The target is a bacterial GFA family protein.

Target sequence: MKFEGGCHCGAVHFEVAAPSKWCAHCHCESCRRYHGAGYVTWAGFDVRGFRVTRGEDALRWYESSRDAERGFCGLCGSSMLFRSERSPGEMHIALGSLDGAIDRAPQAHVFFDTHVDWVAIDRELPIHRPND

Starting nanobody, numbered sequentially along the chain: QVQLVESGGGLVQAGGSLRLSCAASGRTERIKAMAWFRQAPGKEREFVAAVDKYLLTYYADSVKGRFTISRDNAKNTVFLQMNSLKPEDTAVYYCAASRSNDRVRNEDSYDYWGQGTQVTVSS

This is the structural model for those sequences.
């Protein structure tokens, strides 16, 4: 079983093998700024099951810190992917970049210490901060 | 400022296997992607496989399912396990390294190159 996704303009397309490892709402300041959003919902996958099926040359990587990169479409700017040395061997995919549902729902809010008050959240989910 | 040293080449019968290694030394902190290219006599150098710093892998269609690339980031070493070898795989295999994870199939993305190691597959 695999899931598919891509950028807004259709130039970049990818697939990823089930199962997902986790799914969470990230409220960190970097995610909010990079995506222009109150939070970003991510799912983590094993990188060995991830591949770009169209537009490899259009997929670009922005080094957001020395140990992390964000993948975006160089034509339309869609920010779709994240990877980090702190999660080795994982590809993180923004759920908004996937064509359909995946094998799990969001399980938590993370990095909630930098959340914004203007977005309503699912309060039934666990809320985590870096020092919890 | 980066040196790449290949090893593991040689002569093998069709259907056999070889494992190539490539160790990077010097100023390796800027290396992001590492790759194997090959050049057969009278042909242009072609992409074989790549793996980036975050372990995303890429393969030429001609080697998918037969070759596996892997990488040890701590040792800055890349490996190519070549199974089910064919006479068409006969070539000089070059290790390459890039300071970018972009366009990893394109040889002009690579800043550093090894001297090459010969792989010969007999029928």
């Amino acid at each position: 079983m695999k899931f598919e996704g891509g950028c807004h303009c259709g130039a970049v397309h990818f697939e990823v093998a089930a199962p997902s490892k986790w799914c969470a709402h990230c409220h960190c300041e970097s995610c909010r700024r990079y995506h222009g959003a109150g939070y970003v919902t991510w799912a983590g996958f094993d990188v060995r099951g991830f591949r770009v099926t169209r537009g490899e040359d259009a997929l670009r990587w922005y080094e957001s810190s020395r140990d992390a990169e964000r993948g975006f479409c160089g034509l339309c700017g869609s920010s779709m992917l994240f990877r980090s040395e702190r999660s080795p061997g994982e590809m993180h995919i923004a759920l908004g970049s996937l064509d359909g549902a995946i094998d799990r729902a969001p399980q938590a809010h993370v990095f909630f210490d930098t959340h914004v008050d203007w977005v309503a959240i699912d309060r039934e989910l666990p809320i985590h901060r870096p020092n919890d | 400022q980066v040196q790449l040293v290949e090893s593991g080449g040689g002569l093998v019968q069709a259907g056999g296997s070889l494992r190539l290694s490539c160790a990077a030394s010097g100023r390796t902190e800027r290396i992001k992607a590492m790759a194997w290219f090959r050049q057969a006599p009278g042909k242009e150098r072609e992409f074989v496989a790549a793996v980036d710093k975050y372990l995303l892998t890429y393969y030429a269609d001609s080697v998918k399912g037969r070759f596996t690339i892997s990488r040890d980031n701590a040792k800055n070493t890349v490996f190519l396990q070549m199974n089910s070898l064919k006479p068409e795989d006969t070539a000089v295999y070059y290790c390459a390294a890039s300071r970018s994870n972009d366009r990893v199939r394109n040889e002009d993305s690579y800043d550093y190159w090894g001297q090459g190691t010969q792989v010969t597959v007999s029928s």

All structures and outcomes here are computed by a structural model, so they are likely but unmeasured.

## Variant 1: D52S and R103K

With D52S in CDR2 and R103K in CDR3, the nanobody ranks far worse than the starting design, which remains the parent sequence. Binder D52 forms a salt bridge with target R83, whereas binder R103 only grazes target D57. The model cannot place the variant reliably on the target. Serine removes the charge that pairs with R83, a plausible cause, though the lysine may also contribute.

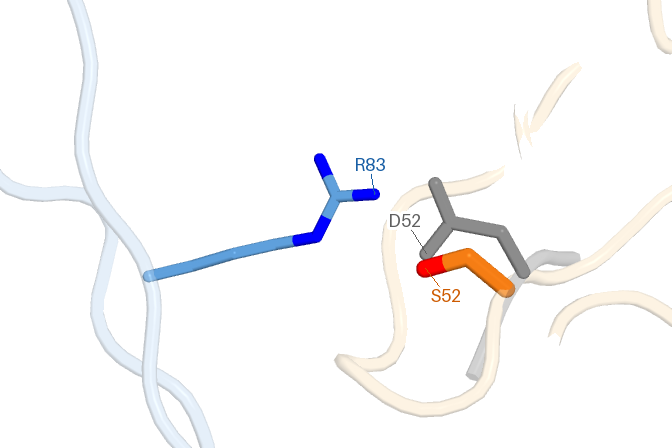
D52S beside target R83, with the old side chain in gray, the new one in orange and the target in blue. Dashes in these pictures mark polar contacts in a single prediction; the text follows the consensus of the predictions, so the two can differ.

## Variant 2: Y54F and R105Q

The pair Y54F and R105Q is predicted to be advantageous, and both edits enter the parent sequence. Without its hydroxyl, binder residue 54 loses a hydrogen bond to the backbone of target A68, but the ring still lies against E69, R83 and S84 and now reaches E85. Binder Q105 gives up the salt bridge to target E56 while touching E56 and D57.

Elsewhere, binder L56 and Y58 pick up target W61 and binder K64 pairs with target E56, while binder K53 loses its bridge to target E85. Either edit could be behind the gain.

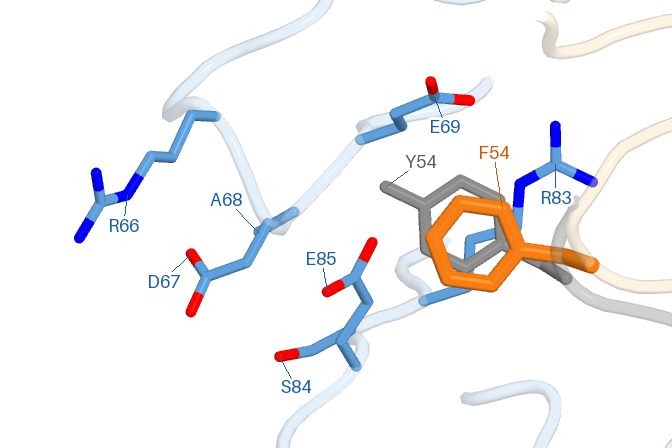
Y54F among target residues including A68, E69, R83, S84 and E85.

## Variant 3: L55F and N101S

Adding L55F and N101S gives a variant that ranks higher and becomes the parent sequence. Binder N101 engages target E69; serine keeps a hydrogen bond there, adds one to target R83 and rests against W61. A small hydroxyl-bearing side chain seems well suited to linking these oppositely charged neighbours. Binder F55 just brushes target V47, where leucine has no steady contact, and the bridge from binder K53 to target E85 returns.

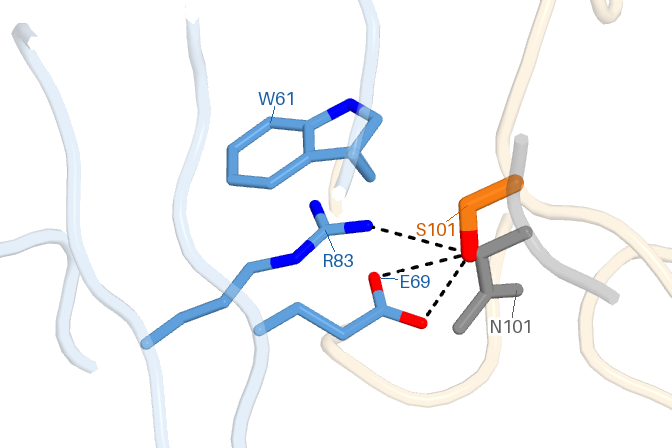
N101S with target W61, E69 and R83.

## Variant 4: F54N and F55W

Together, F54N and F55W rank far lower and are dropped. Asparagine replaces the broad ring that covers target E69, R83 and S84, while tryptophan adds bulk at the marginal contact with target V47. No dependable complex emerges, so the lost ring is only a likely explanation.

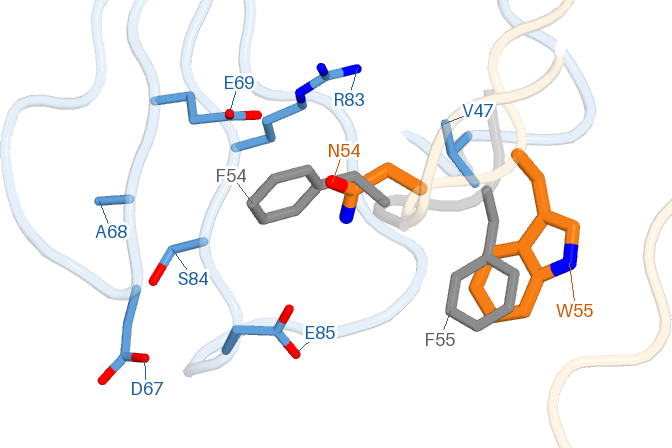
F54N and F55W near target V47, E69, R83 and S84.

## Variant 5: D52S and S101T

Combining D52S with S101T is predicted to be severely damaging, and the parent sequence stands. Both positions normally contact target R83: one edit removes the salt bridge, and the other adds a methyl group near target W61 and E69. The variant's placement is uncertain, leaving lost charge and crowding both possible.

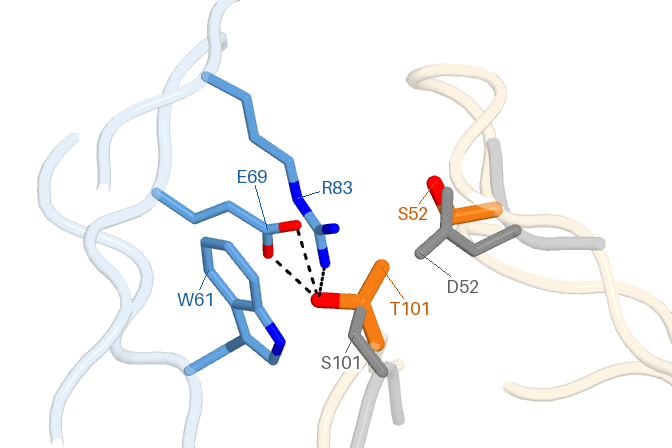
S101T and D52S with target W61, E69 and R83.

## Variant 6: D102Y and V104L

The CDR3 edits D102Y and V104L are far inferior by the score, and neither is kept. Binder D102 forms a salt bridge with target R60 and a hydrogen bond to the backbone of W61, a combination that neutral tyrosine cannot reproduce. Binder V104 meets target E56 through a backbone hydrogen bond, which leucine could in principle retain. That points toward D102Y, though there is no trustworthy structure to check.

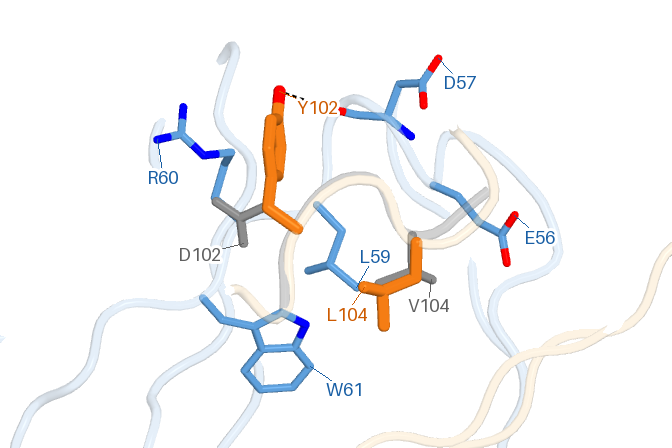
D102Y and V104L alongside target E56, D57, L59, R60 and W61.

## Variant 7: F54R and R103W

A variant carrying F54R and R103W ranks far worse and is discarded. Its position on the target is unresolved, but arginine at binder position 54 would bring positive charge near target R83. Tryptophan would relieve the like-charge encounter between binder R103 and target R60, yet it would also replace a basic side chain lying against acidic target D57.

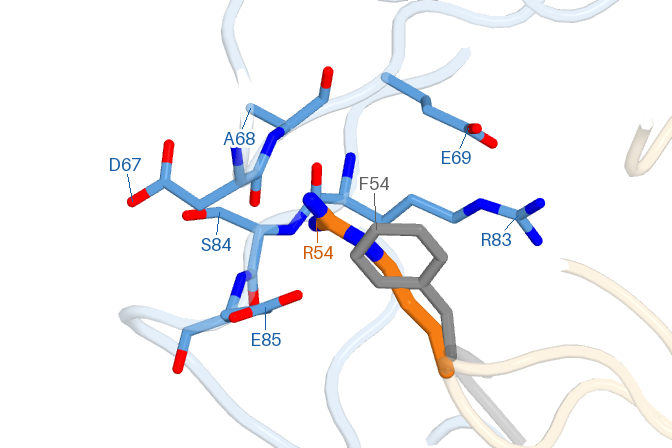
F54R, overlaid on the parent sequence's pose, near target E69, R83, S84 and E85.

## Variant 8: F54P and Y58L

F54P with Y58L is predicted to be highly damaging, so the parent sequence is unchanged. Both edits remove aromatic surface, one from target E69, R83 and S84 and the other from target E56. Proline also restricts the backbone and might reshape CDR2. The model settles on no convincing arrangement that would separate these effects.

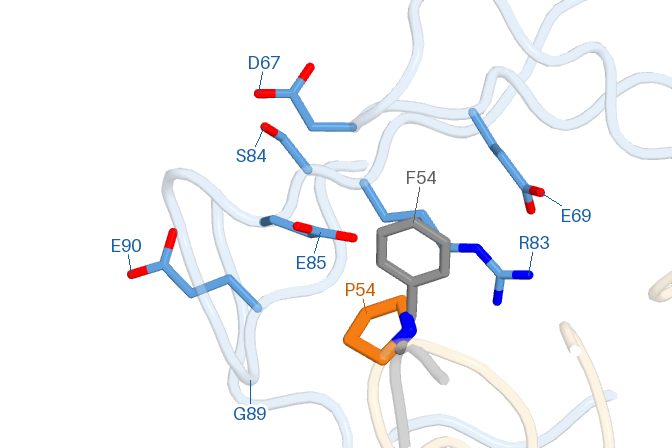
F54P, superimposed on the parent sequence's pose, with target residues including E69, R83 and S84.

## Variant 9: D52W and Q105R

Introducing D52W and Q105R sends the design far lower in the ranking, and both are set aside. Arginine could restore the original salt bridge to target E56, but the complex is too uncertain to show it. The likelier culprit is tryptophan, which puts a large neutral ring where a short acid pairs with target R83.

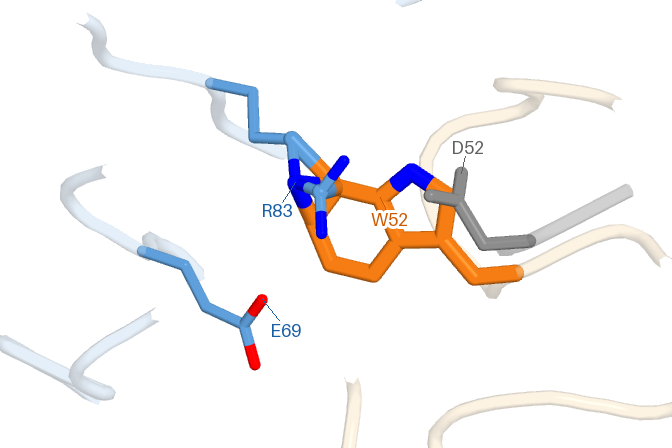
D52W next to target E69 and R83.

## Variant 10: S101K and Q105R

When Q105R accompanies S101K, the variant ranks far worse and is not retained. Binder R105 does regain its salt bridge with target E56, and K101 forms one with target E69. However, the lysine sits close to positively charged target R83, to which serine makes a hydrogen bond.

Binder K32 also loses its bridge to target E69, and binder D102 loses its hydrogen bond to the target W61 backbone. A new salt bridge can apparently cost more than it brings if it disturbs its neighbours.

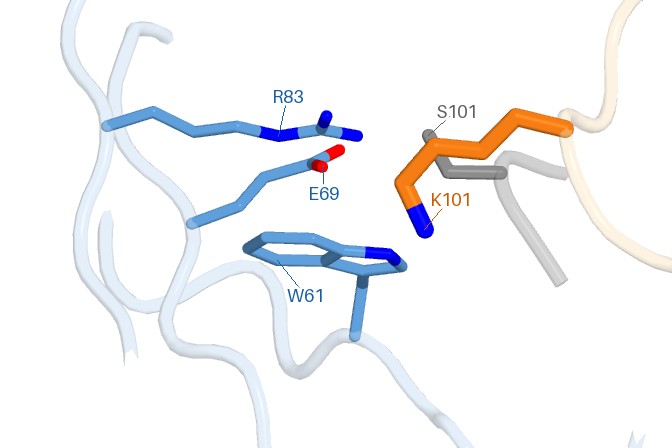
S101K among target W61, E69 and R83.

## Variant 11: L56F and R103Q

The combination of L56F and R103Q is far inferior by the score and goes no further. Binder L56 nestles against target V47 and F50, a hydrophobic patch where a larger, rigid ring may not fit. Glutamine meanwhile removes a positive charge beside target D57. Without a reliable model of the complex, neither explanation takes precedence.

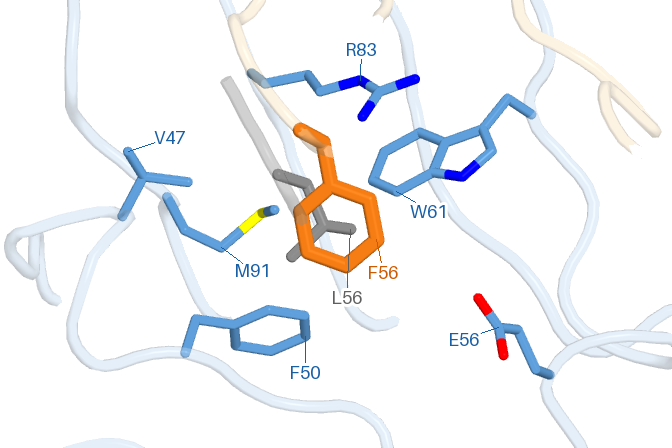
L56F with target residues including V47, F50, W61 and M91.

## Variant 12: D102I and R103N

D102I and R103N together are predicted to be very damaging, and the parent sequence keeps both of its residues. An isoleucine side chain can neither pair with target R60 nor hydrogen-bond to the W61 backbone, and the shorter asparagine may not reach target D57. These are chemical expectations, since the variant finds no well-defined position.

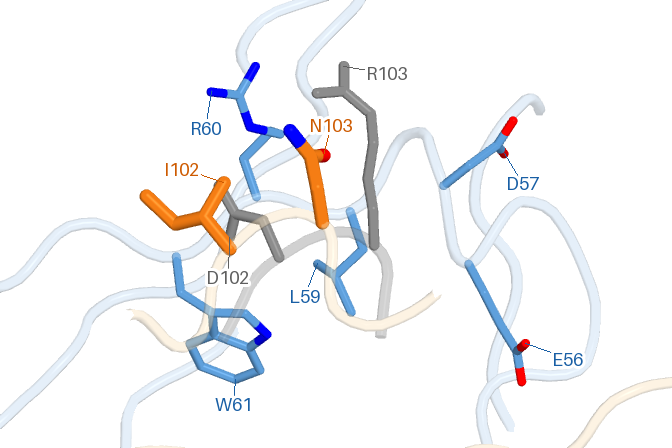
D102I and R103N beside target E56, D57, L59, R60 and W61.

## Variant 13: F54D and Q105V

With F54D and Q105V, the design ranks far lower and is dropped. Binder D54 gains a salt bridge to target R83 but lies near the like charge of target E69, while binder V105 touches target E56 and D57. The nanobody shifts, and its K32 and K53 lose their bridges to target E69 and E85, respectively. A neutral ring probably suits this mixed-charge surface because it covers the side chains without repelling any.

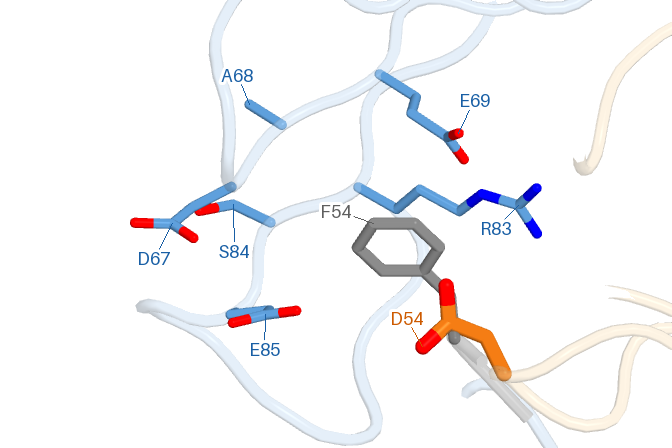
F54D amid target residues including E69, R83, S84 and E85.

## Variant 14: D52W and Y58F

Pairing D52W with Y58F ranks far worse, leaving the parent sequence in place. Y58F preserves the ring that meets target E56 and removes only a hydroxyl, whereas D52W eliminates the acidic partner of target R83. The model offers no firm placement, as with the earlier D52W variant, which strengthens the suspicion on that edit.

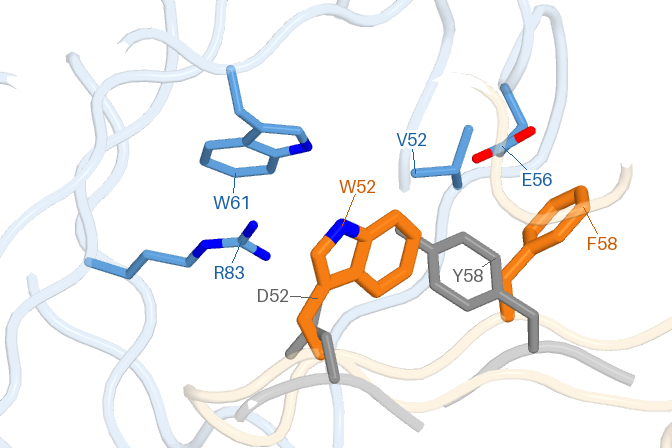
Y58F and D52W with target V52, E56, W61 and R83.

## Variant 15: A33V and Q105R

A33V with Q105R is superior by the score, and this variant becomes the parent sequence. Binder R105 keeps glutamine's contact with target E56 and adds a salt bridge, although the backbone hydrogen bonds from binder R103 and V104 to E56 disappear. Binder residue 33 has no steady target contact before or after, so contacts do not explain any part it plays.

The salt bridge plausibly helps here, but arginine cannot take sole credit: it arrives with valine, and variant 2 improves while losing it.

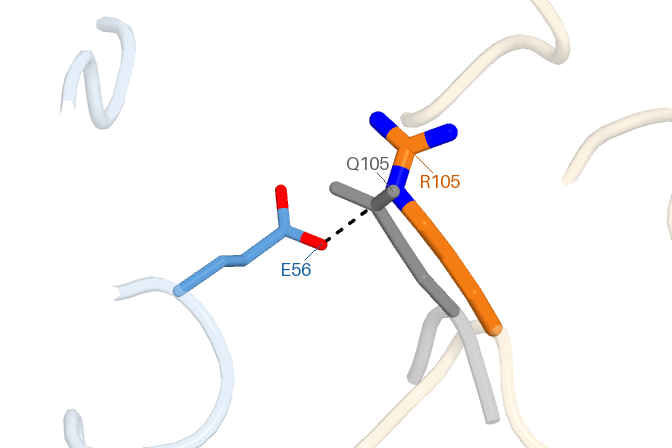
Q105R next to target E56.

## Variant 16: R30K and K32R

The CDR1 edits R30K and K32R rank worse and are not carried forward. Both preserve charge, yet binder K30 fails to hold arginine's salt bridge with target E63. Binder R32 maintains the bridges to target E63 and E69 and adds close contact with E63. Lysine's shorter reach at position 30 may account for the decline.

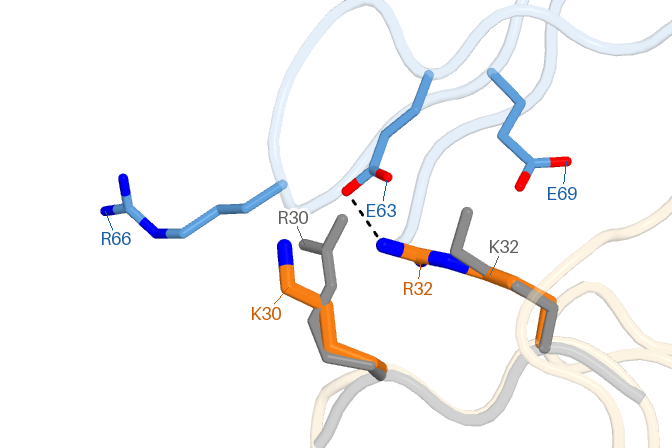
K32R and R30K near target E63, R66 and E69.

## Variant 17: D52I and R105Y

Making D52I and R105Y is predicted to be strongly damaging, and neither edit stays. Each removes the binder's half of a salt bridge, to target R83 and E56 respectively. Uncharged replacements seem poor matches for these partners, although the prediction is too unsettled to reveal their contacts.

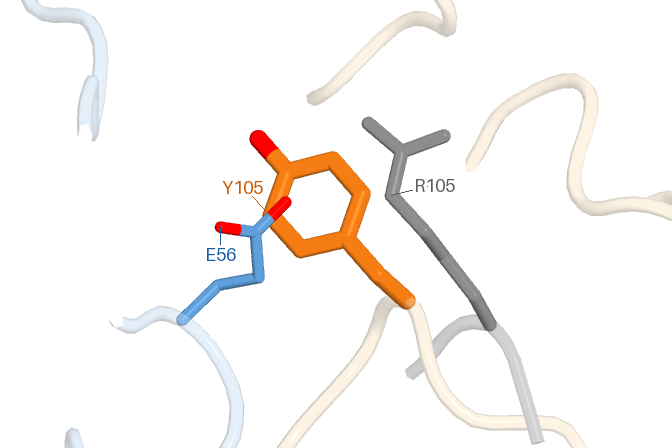
R105Y beside target E56.

## Variant 18: R30K and D52N

The variant with R30K and D52N ranks far below the parent sequence and is discarded. Its geometry on the target is unclear. R30K may again forfeit the bridge to target E63, but that edit also appears in the milder decline of variant 16. Asparagine nearly matches aspartate in shape, which suggests that the charge facing target R83 is what matters.

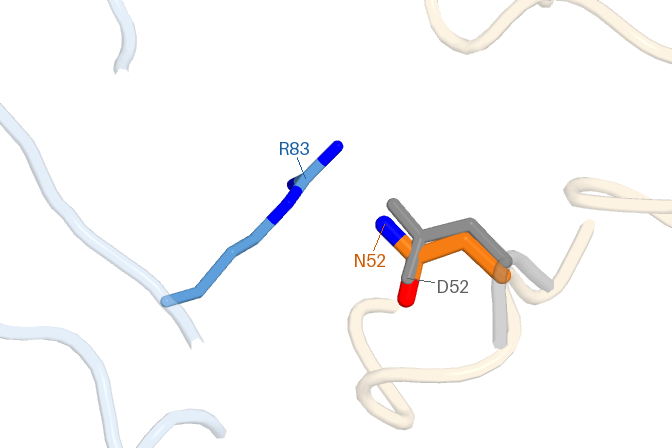
D52N beside target R83.

## What the target wants

The best design overall is variant 15, which ranks far better than the start and has a confidently predicted interface. It carries A33V, Y54F, L55F and N101S, with position 105 back at its original arginine.

Final sequence: QVQLVESGGGLVQAGGSLRLSCAASGRTERIKVMAWFRQAPGKEREFVAAVDKFFLTYYADSVKGRFTISRDNAKNTVFLQMNSLKPEDTAVYYCAASRSSDRVRNEDSYDYWGQGTQVTVSS

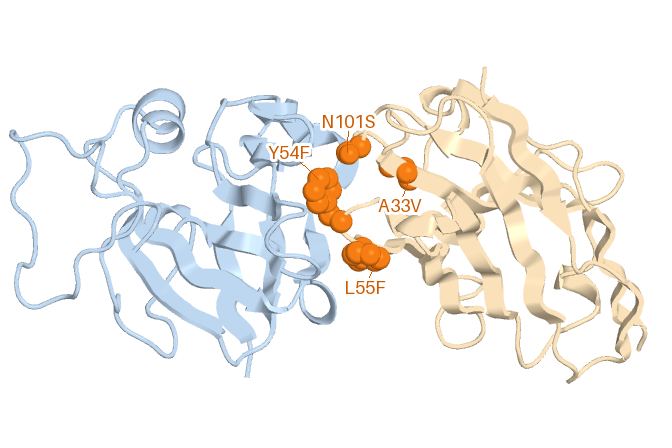
The final complex, with the target in pale blue, the binder in pale orange and side chains that differ from the start as orange spheres.

The predictions favor a binder organised around target R83 and E69, with an aspartate at binder position 52, a neutral aromatic ring at 54 and a small hydrogen-bonding residue at 101. Around these, they favor matching charges: binder R30 and K32 for target E63, with K32 also serving E69, binder K53 for target E85, and binder D102 for target R60. Binder L56 supplies a modest hydrophobic side chain for target V47 and F50, while binder Y58 and an arginine or glutamine at 105 meet target E56.

Because every edit comes with a partner, the lessons for single positions are inferences. The most consistent is to keep binder D52, since every variant that replaces it ranks far worse. The predictions also argue against removing the acid at 102, exchanging the ring at 54 for a charged residue, asparagine or proline, and placing a long positive side chain at 101 beside target R83.